Mutational analysis of a minibinder against a ubiquitin Mut7-C domain-containing protein

The site on this ubiquitin Mut7-C domain-containing protein posed a mixed chemical problem: a binder had to cover aromatic and aliphatic side chains while accommodating the acidic and basic groups among them. The starting design was a three-helix minibinder of 91 residues. All structures and binding outcomes were computed, and none rested on an affinity measurement.

Target sequence: MKCCSVRFYAELNDFFPRERRQVAFNHFFSGQPTIKDLIESLGAPHTEVDLILINGESVEFSRRVQNGDRISVYPVFETINISSIIHVRPFGSGGP

Starting binder sequence: MSELAQRVYKRAALIGFRFVRNVKDEEVKRTAARIKPRVADEVIQEQEKNGGGEDETEAIDKAMDTFIKRFREEIREFLEELLKKLAKKSQ

Residues belong to the binder unless marked as the target's. In the starting model, helix 1 lay against target D50, L51, L53, Y74 and F77. Helix 3 formed salt bridges with target R7 and E11 and covered target Y9, Y74, F77 and I82. Each variant was compared with its parent, the best design up to that point.

(1) E80I was predicted to weaken binding. Neither side chain at this helix 3 position made a steady target contact, so the interface offered no explanation. The parent was kept.

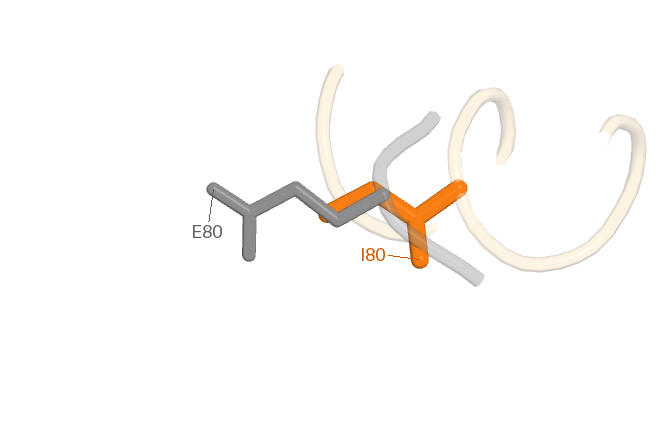
E80I, with the old side chain gray and the new one orange; target residues, blue in other close-ups, were too distant to draw. Only one of the repeated predictions is pictured each time, with dashes for its possible hydrogen bonds; the description keeps to bonds found in a majority of the models.

(2) R76F with L79Y left predicted binding about the same. On helix 3, F76 rested on target F77, which arginine had only grazed. Y79 kept leucine's contact with target I82 and added packing and a backbone hydrogen bond to target I80. The pose shifted, and the extra contacts brought no net benefit, so neither mutation was retained.

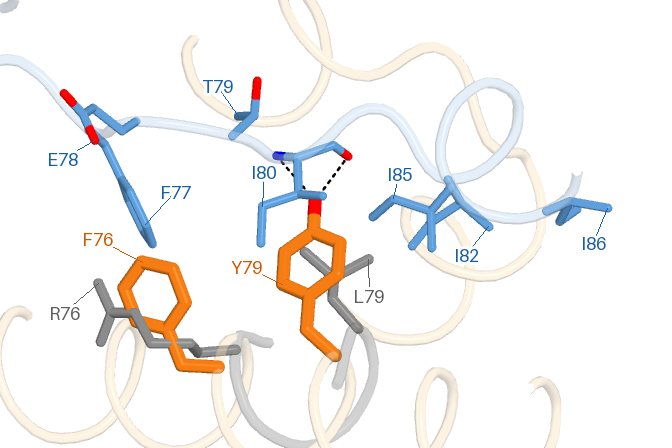
R76F and L79Y with target F77, E78, I80 and I82.

(3) The R11M, N22V variant was expected to be a far weaker binder and was discarded. R11 in helix 1 had lain against target L53, while loop residue N22 had only brushed target D50, I86, V88 and R89. No reliable complex was obtained, and the two effects could not be separated.

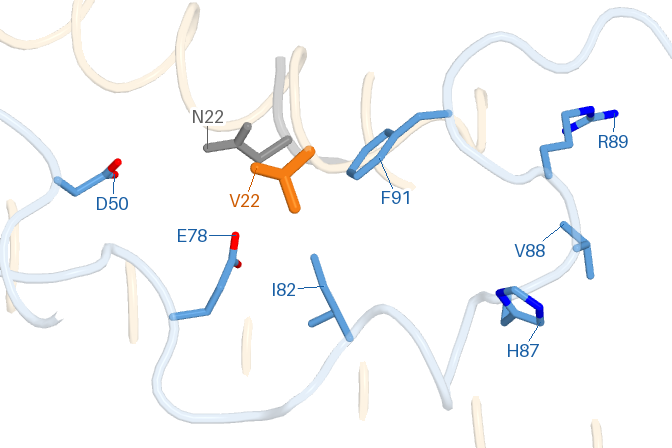
N22V with nearby target residues, including D50, V88 and R89.

(4) R72S was predicted to weaken binding greatly. From helix 3, R72 had formed a salt bridge with target E11 and leaned on target F77. Serine offered neither the charge nor the reach, which probably explained why the binder could no longer be placed with confidence. Arginine stayed.

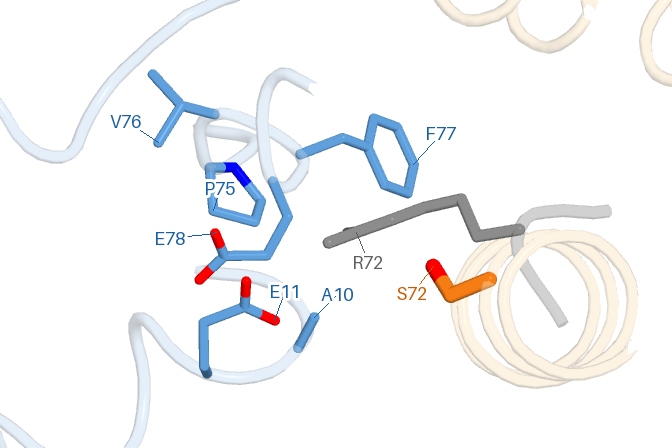
R72S with target E11, F77 and their neighbors.

(5) With R18K and I75V, the binder was predicted to bind much more weakly. R18 in helix 1 had contacted target D50 and L51, holding the aspartate through a salt bridge and a backbone hydrogen bond. In the shifted pose, K18 merely grazed target V76 and F77, whereas V75 in helix 3 still met target F77. This pointed to position 18, although neither mutation was tested alone. Both were dropped.

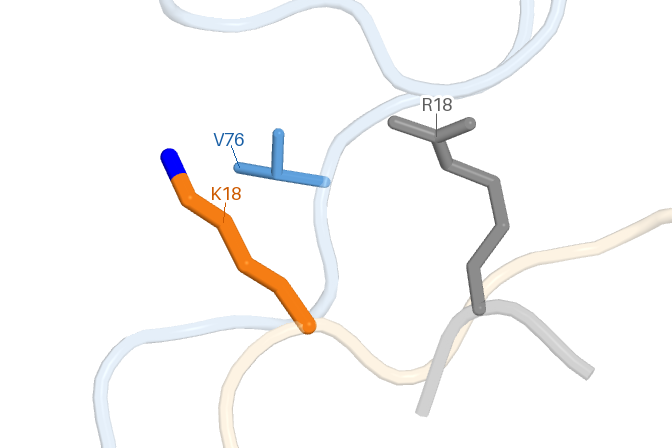
R18K near target V76, with the old binder superimposed on the new pose.

(6) T57D was predicted to strengthen binding, and this variant became the parent. Threonine in helix 3 had scarcely reached target R70, whereas aspartate settled against it, plausibly drawn by the opposite charge. The pose shifted, and the gain came even though binder R7 now lay near that same positive residue.

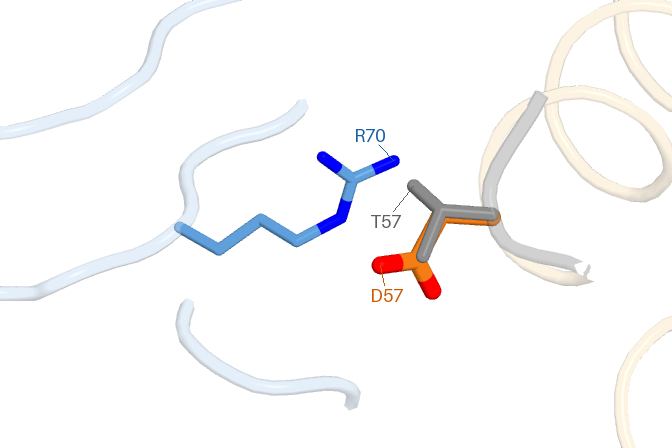
T57D beside target R70.

(7) L79E was expected to give a much weaker binder and was rejected. In this parent, L79 of helix 3 lay against target I85. Glutamate found no steady partner and the binder took a different pose, consistent with the cost of placing a charge on a nonpolar patch.

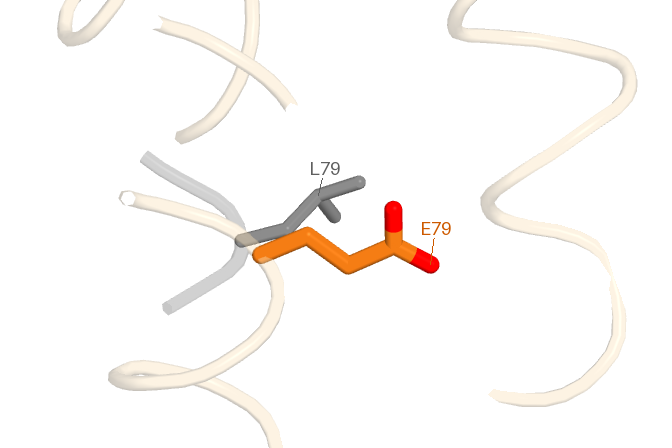
L79E, with the old binder superimposed on the new pose and no target residue close enough to draw.

(8) Together, K24A and D57P were predicted to weaken binding sharply. Loop residue K24 had touched target F91, and D57 had touched target R70, but the variant gave no dependable pose. Proline removed a charge and may have distorted helix 3, though the loss of lysine could also have contributed. The parent stood.

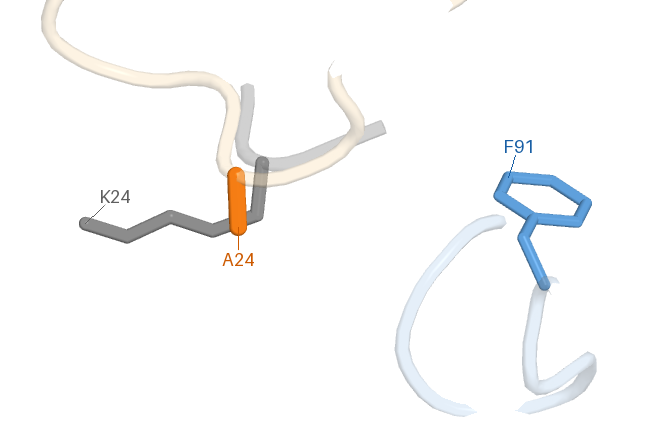
K24A beside target F91.

(9) The R18Q variant was predicted to bind about as tightly as the parent and was not adopted. Glutamine preserved the packing on target D50 and L51 and the backbone hydrogen bond, while a hydrogen bond replaced the salt bridge to target D50. Positive charge therefore seemed dispensable here. L14 also lost its contacts with target L51 and S58, at no evident net cost.

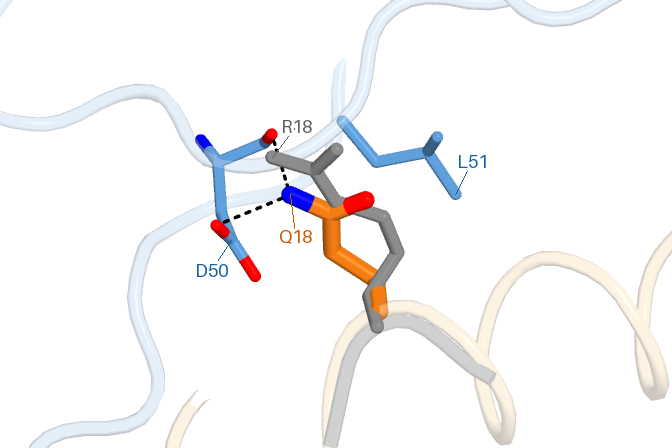
R18Q with target D50 and L51.

(10) M64I was predicted to weaken binding substantially, so methionine remained. M64 in helix 3 had spanned target Y9 and Y74, whereas isoleucine reached only the former, and the helix 1 contacts rearranged. A shorter, β-branched side chain may have fitted this aromatic surface less well than flexible methionine.

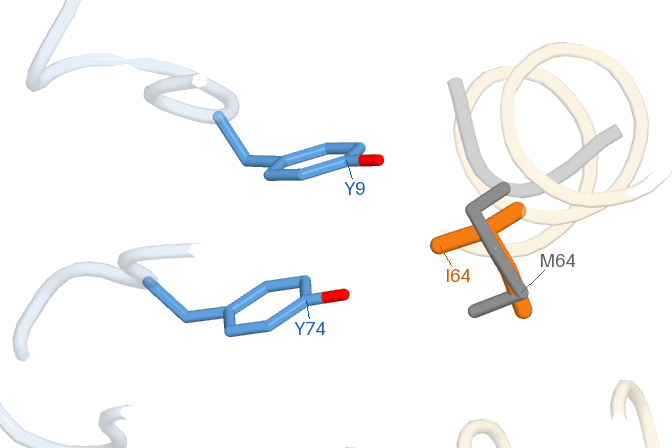
M64I with target Y9 and Y74.

(11) The D65H variant was expected to be a far weaker binder and was set aside. D65 in helix 3 had formed a salt bridge with target R7 and rested on target Y9. No credible complex emerged with histidine, probably because its bulkier, largely neutral ring could not replace the carboxylate.

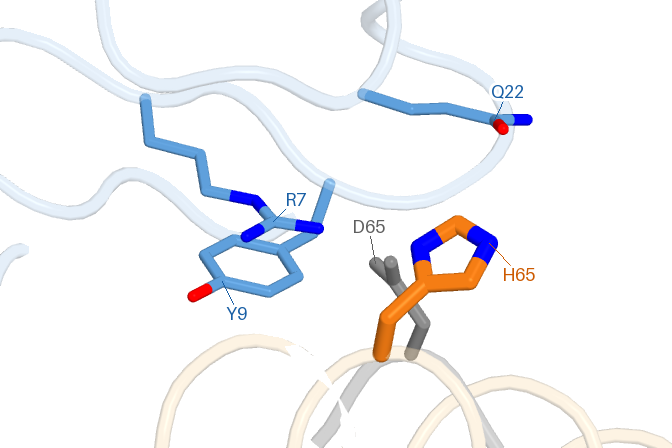
D65H with target R7, Y9 and Q22.

(12) Combining R11A and L82Y was predicted to weaken binding greatly, and neither was kept. R11 had covered target L53, and L82 in helix 3 had covered target I85. As in variant 3, replacing R11 coincided with an unreliable pose, suggesting a role for arginine, but a second mutation confounded both cases.

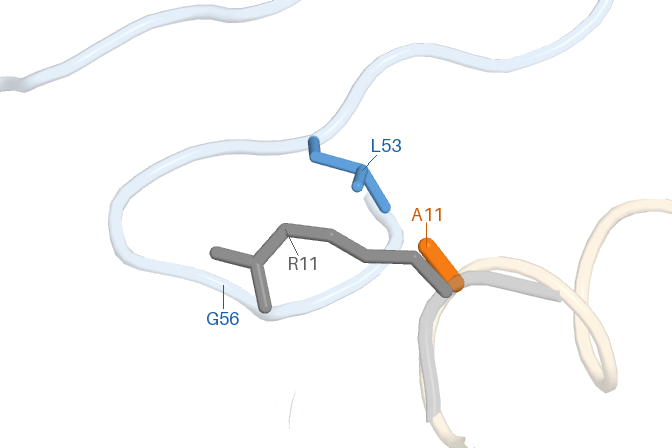
R11A near target L53 and G56, with the variant superimposed on the parent's pose.

(13) The D57S, L82F variant was predicted to bind far more weakly and was dropped. S57 still touched target R70 but lacked the complementary charge, and F82 met target F91 in place of target I85. The pose shifted, and R18 lost its hydrogen bond to the target D50 backbone and its contact with target L51. Either mutation could have been responsible.

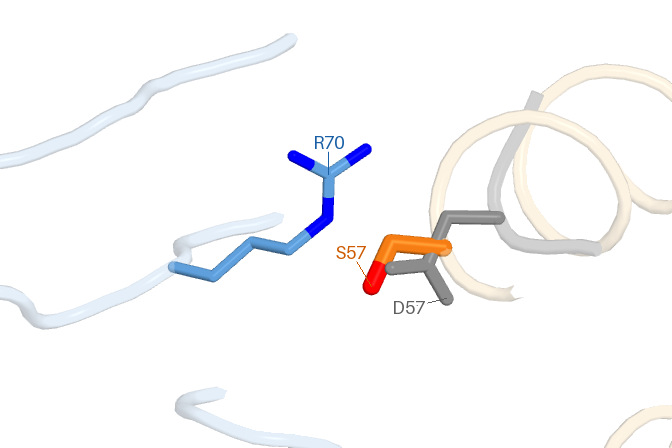
D57S beside target R70.

(14) With F19M and S90A, the binder was predicted to bind more tightly and became the parent. M19 in helix 1 retained phenylalanine's contact with target F77, while position 90 in helix 3 had no steady partner before or after. In the shifted pose, I15 gained target L51 and F77, and R21 formed a salt bridge with target D50. R18 lost its backbone hydrogen bond and M64 its contact with target Y74, so neither interaction appeared essential. Methionine may have let helix 1 settle differently, but a contribution from helix-favoring alanine was not excluded.

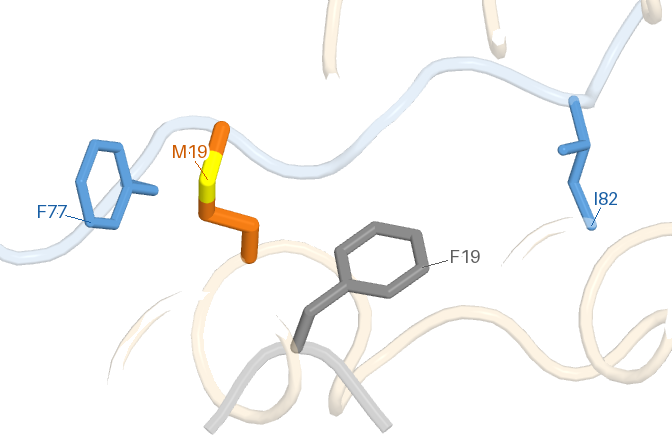
F19M with target F77 and I82.

(15) L79E, introduced into the new parent, was again predicted to weaken binding greatly and was rejected. Leucine had rested on target I82, and glutamate left the binder without a reliable placement. The repeated result supported the inference that this patch disfavored a carboxylate.

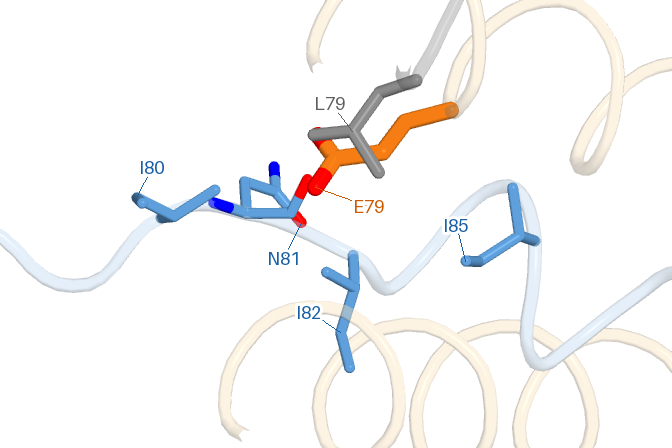
L79E near target I80, N81, I82 and I85, with the variant superimposed on the parent's pose.

(16) E74A made no appreciable difference to predicted binding. This helix 3 position had no steady target contact with either side chain, and the parent was retained.

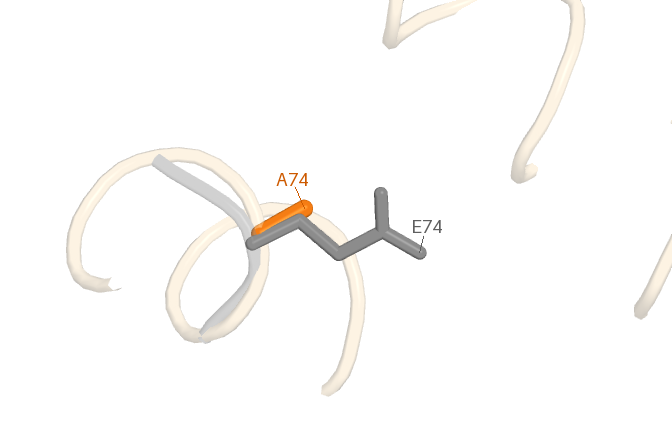
E74A, with no target residue close enough to draw.

The best design overall was variant 14, carrying F19M, T57D and S90A. It was predicted to bind far more tightly than the starting design, through a confidently modelled interface in which D57 formed a salt bridge with target R70.

Final binder sequence: MSELAQRVYKRAALIGFRMVRNVKDEEVKRTAARIKPRVADEVIQEQEKNGGGEDEDEAIDKAMDTFIKRFREEIREFLEELLKKLAKKAQ

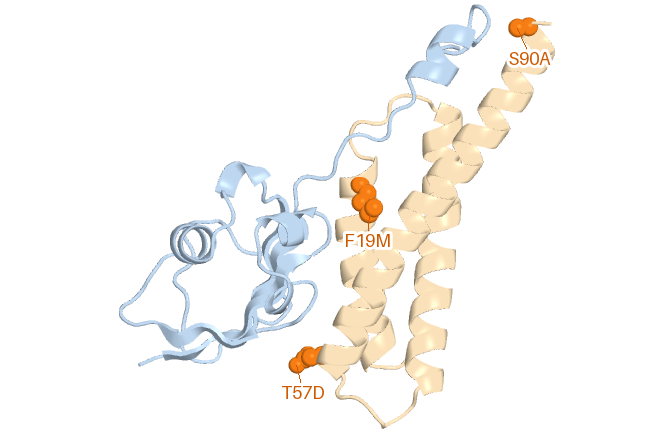
The final complex, with the target pale blue, the binder pale orange and side chains that differ from the start as orange spheres.

Overall, the predictions favored nonpolar packing supported by matched charges. Single mutations supported aspartate at 57 and 65, facing target R70 and R7, and arginine at 72, facing target E11. They also favored methionine over isoleucine at 64, against target Y9, and an uncharged side chain such as leucine at 79, near target I82 and I85. Position 18 accepted arginine or glutamine, both able to donate hydrogen bonds to target D50. Support for M19 on target F77, R11 on target L53 and leucine over an aromatic residue at 82 came only from paired mutations. The clearest changes to avoid, by these predictions, were removing the helix 3 charge pairs, branching at 64 and placing an acid at 79.